# Editing a minibinder against a bacterial DUF4440 domain-containing protein

Target sequence: MTPATIPQGFRDTNRIFEEEVVGKGDFAALARVYTNDATILPPGAGMITGLAPIQEFWKQAAVALGVKSLLLHSLSVEVLGDTAYEIGRAEIVTAGDPMNVKYVVVWKHDGASWKWHVDIWNAAS

Starting binder: SETYLDKRLKEMSIDEIIEMMKEQQKSMKEVIKRLAKLIKEAKKLGDGEGGEAVKSDIKFQAQMLKSMKAFFGMLEEELEEKLKNQ

Predicted structure:
Amino acid sequence: MTPATIPQGFRDTNRIFEEEVVGKGDFAALARVYTNDATILPPGAGMITGLAPIQEFWKQAAVALGVKSLLLHSLSVEVLGDTAYEIGRAEIVTAGDPMNVKYVVVWKHDGASWKWHVDIWNAAS
Amino acid sequence: SETYLDKRLKEMSIDEIIEMMKEQQKSMKEVIKRLAKLIKEAKKLGDGEGGEAVKSDIKFQAQMLKSMKAFFGMLEEELEEKLKNQ
Repeated sequence: MTPATIPQGFRDTNRIFEEEVVGKGDFAALARVYTNDATILPPGAGMITGLAPIQEFWKQAAVALGVKSLLLHSLSVEVLGDTAYEIGRAEIVTAGDPMNVKYVVVWKHDGASWKWHVDIWNAAS
Repeated sequence: SETYLDKRLKEMSIDEIIEMMKEQQKSMKEVIKRLAKLIKEAKKLGDGEGGEAVKSDIKFQAQMLKSMKAFFGMLEEELEEKLKNQ
């Protein structure tokens, strides 16, 4: 089955994460991905709130796992005004075996772009 | 293909590689602690409700540990190569 097509504004933000953050190691680009007061809920760790600690989290995680690339596959997006939720899967290529997660992202539109406001993921199966 | 981390690894000094190896060991110890707790929890739940979720978490943490060990191996190889060239 091919990935579902999502609106361009959501695809644009997901591409920044895939290509600039992960692909180029540009973790400052997370400011264009997450809202300033975003929260992430990583598996096996406590909740992390705020752009700066989220940037630090991804920087440390990408190095620790030897992340080579990450591909987001959006399965659905439901838009509710200036808020949306997305269900998806991600494939993570690491120094070891590939890892697969499923995720939910709550999005907010900040007047200029759609950004990740809440991000939770865990093992795909 | 060549990743940002592959390029950075080649550019790192011996001291930077050693420091990264220390941080990696610390991170791996934390995952091992998490695994120990999850395994204990899985024994309590058995095949009952919640048990499959805990087993899935164990598998995921084990995959993370394998990836961390693989990257640690890459650090070791680069350290050895740099030491030969001193």

Every structure and outcome here is computed, so the verdicts reflect predicted interface quality rather than measured affinity.

## Trial 1: Y4R/R8Y

What happens when tyrosine and arginine trade places in the binder's first helix?

Prediction: The variant scores below the starting design, which remains the baseline. Binder Tyr4 rests against target Lys24 and Gly25. Arg4 keeps those contacts and adds hydrogen bonds to the target backbone at Val22 and Val67, while binder position 8 only grazes target Val63 either way. The aromatic ring may be worth more than the new bonds, though neither edit is tested alone.

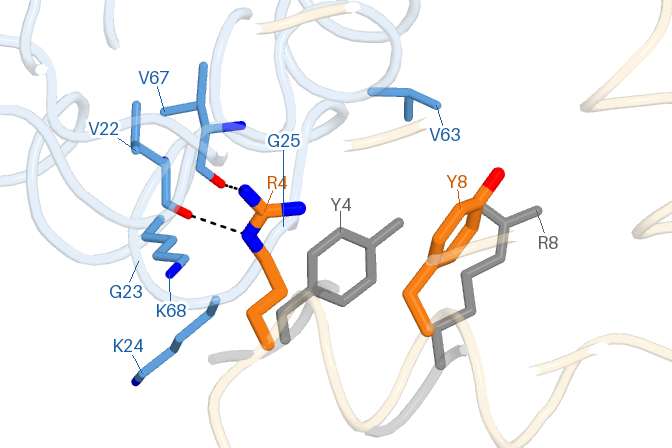
Y4R/R8Y near target Lys24, Gly25 and Val63, with old side chains gray, new ones orange and target residues blue. Each close-up shows one of several predicted models, with close polar atoms joined by dashes; some don't hold up in repeat predictions, and the text doesn't count them.

## Trial 2: Q24L

How does leucine compare with glutamine at position 24, in the binder's second helix?

Prediction: The calculation disfavors it. Both side chains lie against target Ala64, but only glutamine can hydrogen-bond to its backbone. Losing that bond is the likely cost, and Gln24 stays.

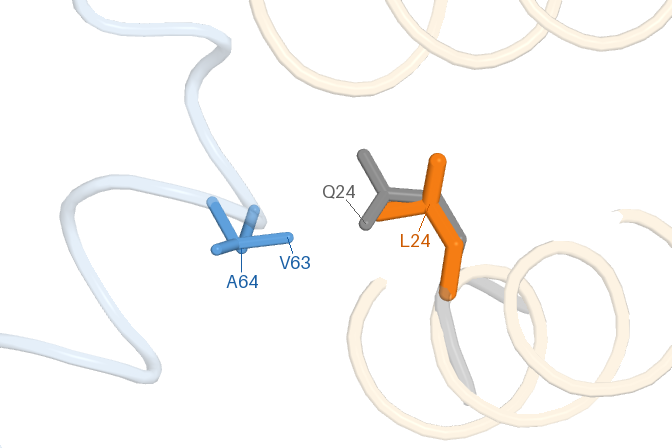
Q24L beside target Val63 and Ala64.

## Trial 3: L5D

What does aspartate do in place of Leu5 in the binder's first helix?

Prediction: The modelled interface deteriorates. Leucine sits against target Val63 and Gly66, whereas aspartate only skims the stretch from Gly66 to Lys68. A short, charged side chain is probably a poor cover for the nonpolar valine. The edit is dropped.

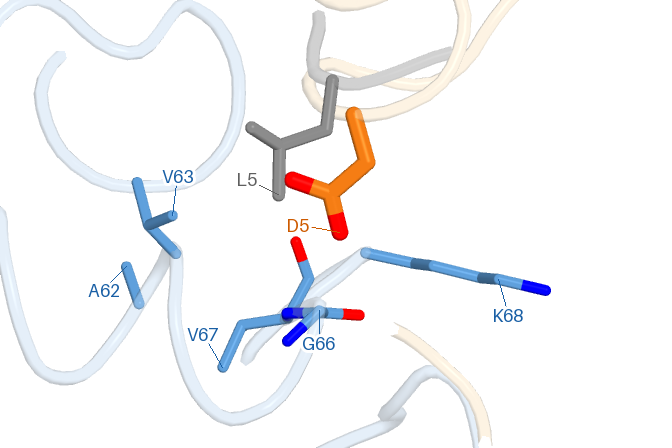
L5D with target Val63, Gly66, Val67 and Lys68.

## Trial 4: L5Y/S56G

What about tyrosine at binder position 5, paired with glycine at 56 in the third helix?

Prediction: This pair scores far below the baseline and is discarded. Tyr5 still meets target Val63 but exchanges Gly66 for Ala62 and Val67. Gly56 loses the serine's hydrogen bond to the backbone of target Ser125. The shifted packing or a more flexible helix could contribute, but the effects cannot be separated.

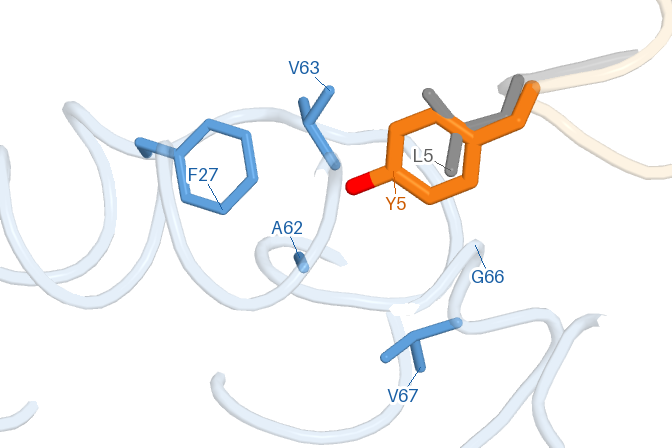
L5Y among target Ala62, Val63, Gly66 and Val67.

## Trial 5: F71A

What follows from trimming Phe71, in the binder's third helix, to alanine?

Prediction: The modelled interface improves, and F71A enters the baseline. Phenylalanine presses against target Val63 and Gly66, which alanine only brushes. Elsewhere, binder Tyr4 leaves target Lys24 and gains Phe27 and Val63, while binder Leu5 and Met68 ease away from target Gly66 and Ala64, respectively. Removing the bulky ring may let the binder settle with Tyr4 in a more hydrophobic spot.

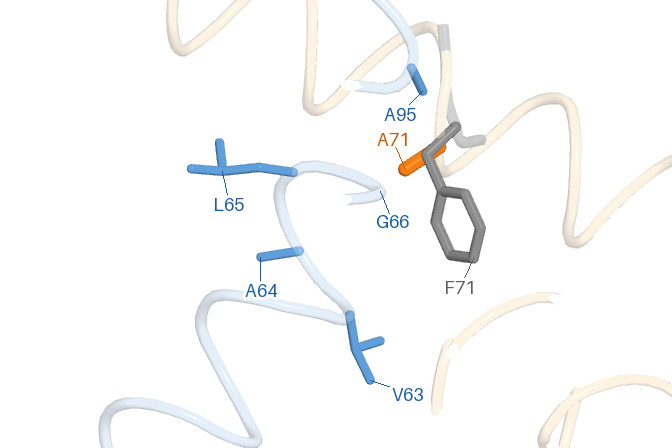
F71A facing target Val63 through Gly66 and Ala95.

## Trial 6: T3S/L5F

How does the binder fare with serine in its opening loop and phenylalanine at position 5?

Prediction: The edits are predicted to be harmless, but bring no gain and are not kept. Ser3 lies closer to target Lys68 than threonine does, and binder Asp6 forms a salt bridge with that lysine. Phe5 holds target Val63 and adds Gly66. The extra contacts do not translate into a better result.

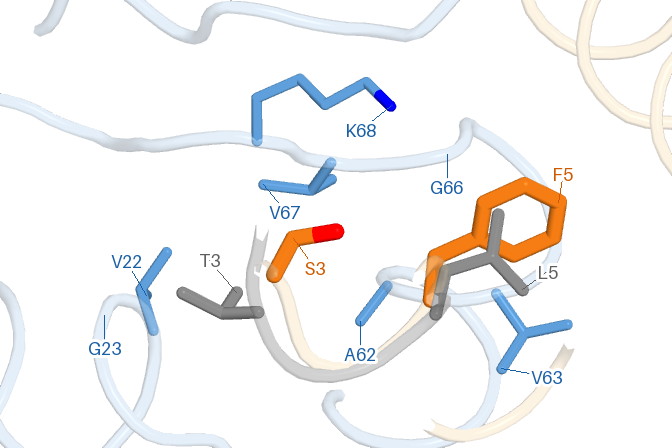
T3S/L5F near target Val63, Gly66 and Lys68.

## Trial 7: T3S/A71G

And if the same serine comes with glycine at binder position 71?

Prediction: The calculation strongly disfavors the combination, so the baseline stands. Ser3 has no lasting contact, Gly71 loses alanine's light touch on target Leu65 and Gly66, and binder Tyr4 slips off target Val63. Since T3S is tolerated in the previous trial, suspicion falls on glycine, which may loosen the helix or leave a gap.

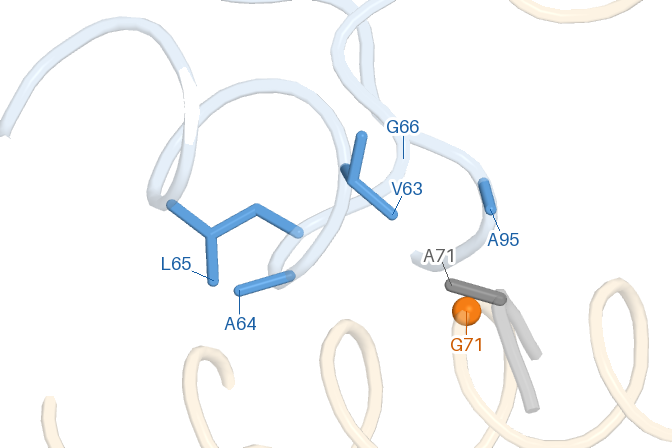
A71G opposite target Val63, Ala64 and Ala95.

## Trial 8: S1N/Y4F/Q24S

What comes of giving the binder an N-terminal asparagine, phenylalanine at 4 and serine at 24?

Prediction: By the model, this variant is less likely to bind, and it is set aside. Asn1 loses a faint contact with target Lys68. Phe4 keeps target Gly25 and Phe27 but trades Lys59 and Val63 for Lys24 and Ala62. Ser24 no longer reaches target Ala64. That lost backbone bond echoes Q24L and plausibly explains part of the decline.

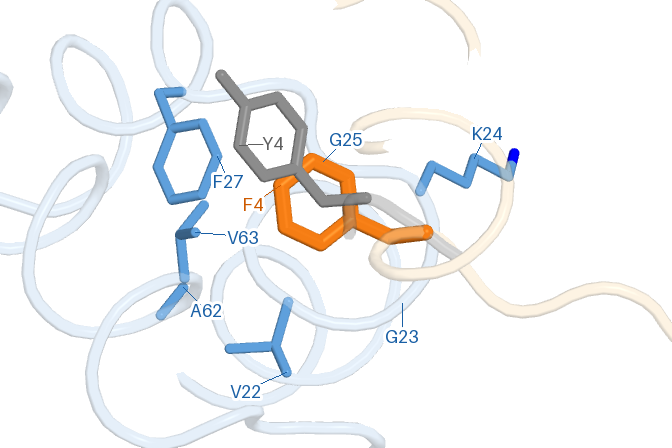
Y4F with target Lys24, Gly25, Phe27 and Ala62.

## Trial 9: Y4F/F60Q/Q63I

How does Y4F do alongside glutamine at 60 and isoleucine at 63 in the binder's third helix?

Prediction: The modelled interface deteriorates sharply, and none of the edits is kept. Binder Phe60 spans a hydrophobic patch of target Met99, Val101 and Ala123, of which glutamine retains only Ala123. Ile63 has a looser hold on target Met99, and Phe4 again lacks target Lys59 and Val63. Uncovering the patch is a likely cause, although it is not isolated.

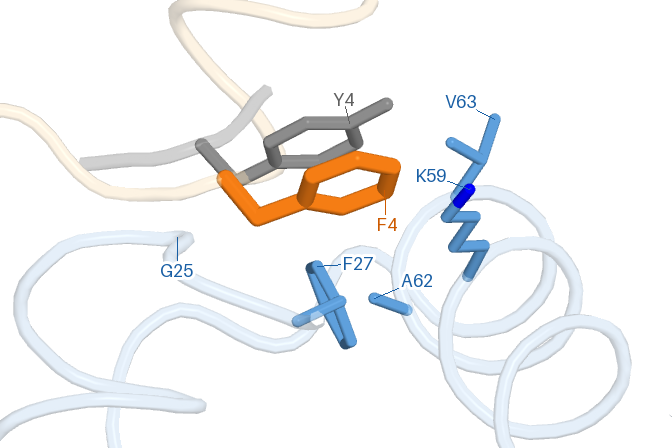
Y4F beside target Gly25, Phe27, Lys59 and Val63.

## Trial 10: S67A/A70G

What is the effect of shrinking Ser67 and Ala70, a turn apart on the binder's third helix?

Prediction: The pair is favored by the calculation and joins the baseline. Ala67 still nestles against target Leu65 and Thr94 but gives up the hydrogen bond to Thr94. Gly70 draws back from target Ala95, and binder Met64 loses target Met99. These losses do not explain the gain, and neither edit can be credited alone.

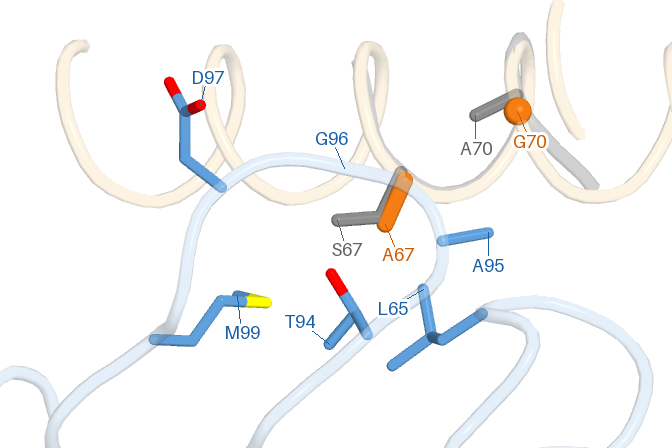
S67A/A70G near target Leu65, Thr94 and Ala95.

## Trial 11: K7R

Does it matter whether lysine or arginine occupies position 7 of the binder's first helix?

Prediction: The two score about the same, and Lys7 stays. Both donate a hydrogen bond to the backbone of target Lys24, which may be why they are interchangeable. Arginine also leans on that residue, while binder Arg34 loses a bond to the backbone of target Gly44.

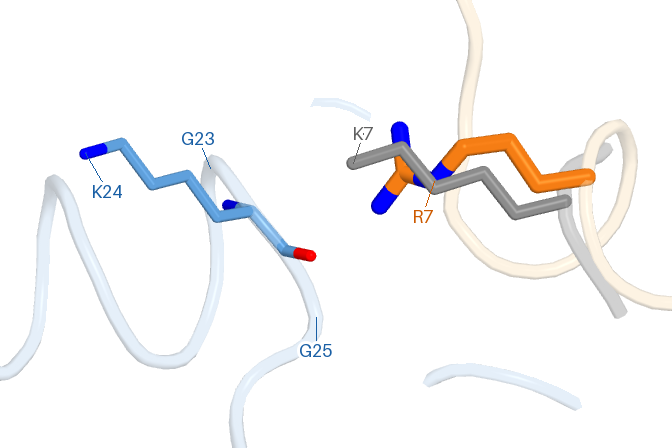
K7R alongside target Gly23, Lys24 and Gly25.

## Trial 12: Q63S

What if the binder's Gln63 is shortened to serine?

Prediction: The modelled interface is about as good as before, and the baseline is unchanged. Serine still touches target Met99, and binder Met64 regains its contact there. Glutamine's length seems unnecessary at this position.

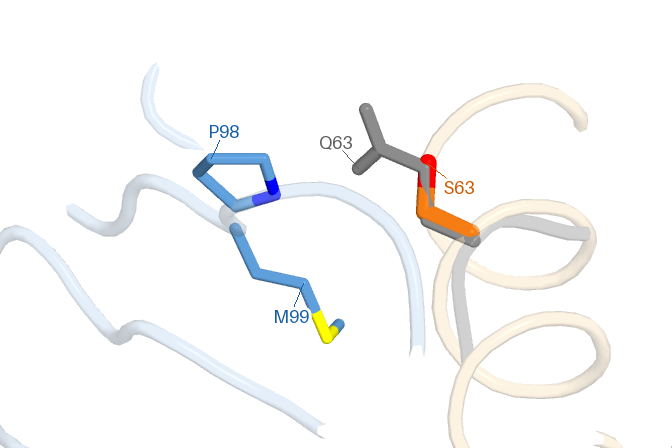
Q63S next to target Pro98 and Met99.

## Trial 13: V54A/A67S/L75M

How does the binder's third helix respond to alanine at 54, methionine at 75 and serine back at 67?

Prediction: The variant scores above the baseline and replaces it. Ser67 restores the hydrogen bond to target Thr94, Met75 newly grazes target Val63, and position 54 stays out of contact. Binder Met64 picks up target Met99, while binder Arg34 loses its bond to target Gly44. The restored bond may help, but trial 10 gains while removing it, so the other edits could matter as much.

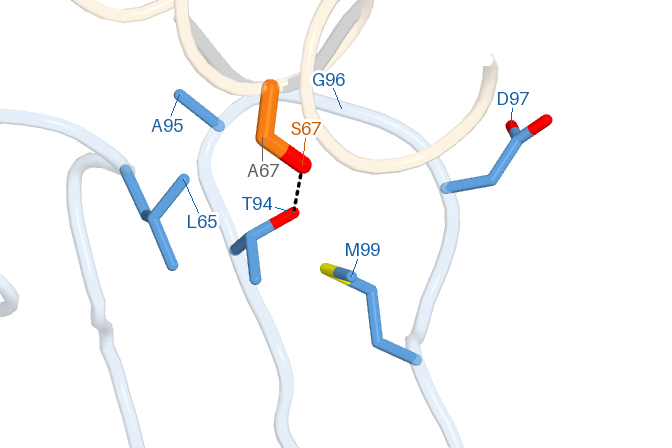
A67S with target Leu65, Thr94 and Met99.

## Trial 14: Y4E/K66S

What results from glutamate at binder position 4 and serine at 66 in the third helix?

Prediction: Together they are predicted to be very harmful and are not carried forward. Glu4 keeps target Phe27 but loses Gly25, Lys59 and Val63. Ser66 replaces lysine's salt bridge to target Asp97 with hydrogen bonds. Binder Thr3, Met20 and Gln24 also lose packing. Both the missing ring and the missing charge pair could be responsible.

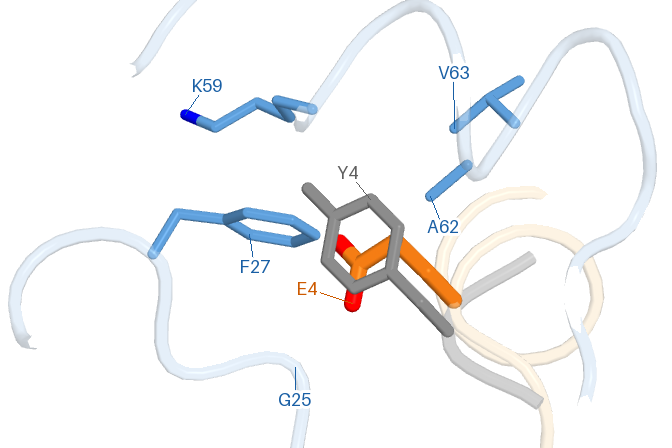
Y4E among target Gly25, Phe27, Lys59 and Val63.

## Trial 15: L5R/K66M/M68A

Where does the binder stand with arginine at 5, methionine at 66 and alanine at 68?

Prediction: It is far less likely to bind, by the model, and the baseline holds. The variant cannot be placed reliably on the target, so its contacts are unknown. In the baseline, Leu5 covers target Val63, Lys66 pairs with target Asp97, and third-helix Met68 lightly meets target Ala64 and Leu65. Charging a hydrophobic contact while removing a salt bridge may be too much.

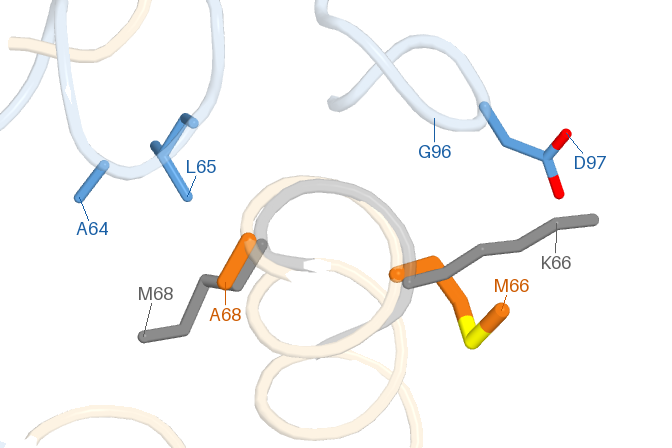
K66M/M68A overlaid on the baseline's pose, near target Ala64, Leu65 and Asp97.

## Trial 16: S56A

What changes when the binder's Ser56 becomes alanine?

Prediction: The calculation has no clear preference, and serine remains. Alanine gives up the hydrogen bond to the backbone of target Ser125 and just brushes Ala123. That bond appears dispensable, suggesting that the drop in trial 4 owes more to Tyr5 or to glycine's flexibility.

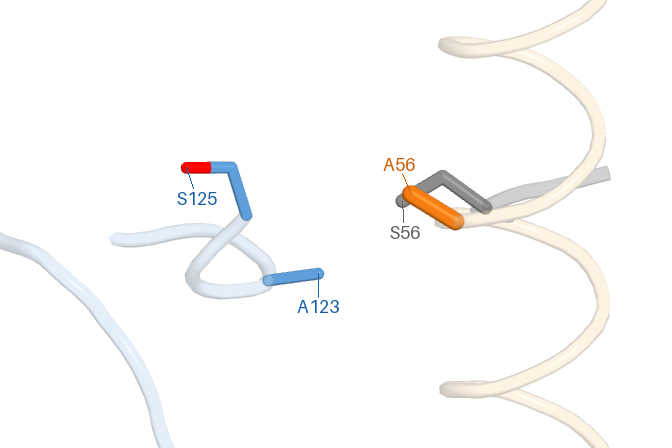
S56A beside target Ala123 and Ser125.

## Trial 17: Y4F

How does phenylalanine do at binder position 4 on its own?

Prediction: It scores about level with the baseline, which keeps Tyr4. Either ring lies against target Gly25, Phe27, Lys59 and Val63, so the hydroxyl seems to add little. This points to the accompanying edits in trials 8 and 9, although the baseline differs there.

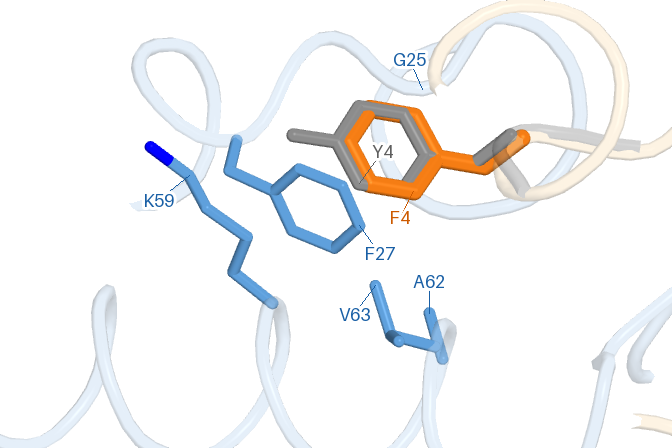
Y4F against target Gly25, Phe27, Lys59 and Val63.

## The final design: V54A/A70G/F71A/L75M

The best design comes from trial 13. It scores far above the start, and its interface is predicted with confidence.

Final binder: SETYLDKRLKEMSIDEIIEMMKEQQKSMKEVIKRLAKLIKEAKKLGDGEGGEAAKSDIKFQAQMLKSMKGAFGMMEEELEEKLKNQ

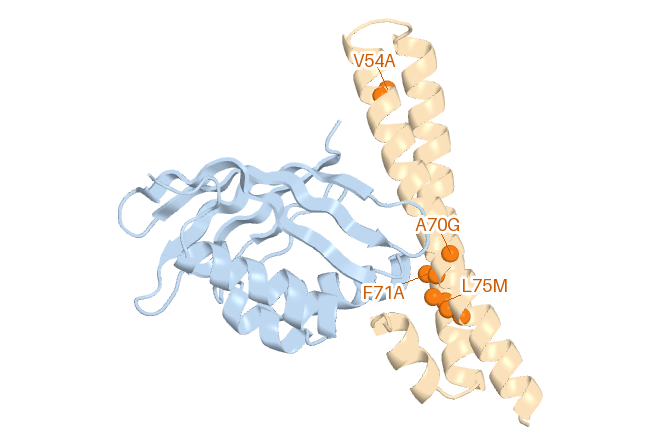
The final complex, with the target pale blue, the binder pale orange and side chains that differ from the start as orange spheres.

## What this target wants from a binder

The predictions favor an aromatic ring at binder position 4, tyrosine or phenylalanine, against target Gly25, Phe27, Lys59 and Val63. Position 5 suits a hydrophobic residue such as leucine, which joins binder Met20 on target Val63. Glutamine is preferred at binder position 24, where it reaches the backbone of target Ala64.

On the third helix, the favored designs keep Phe60 over target Met99, Val101 and Ala123, and Lys66 paired with target Asp97, though neither is edited alone. Small residues suit binder positions 67, 70 and 71, facing the target around Leu65, Thr94 and Ala95. The clearest single gain is alanine in place of Phe71. Binder positions 7, 56 and 63 tolerate the single swaps tried.

The predictions argue against aspartate at binder position 5 and against giving up Gln24's hydrogen bond. With less certainty, because the edits come in groups, they also disfavor charged residues at 4, arginine or tyrosine at 5, glutamine at 60, a neutral residue at 66, and glycine at 56 or 71.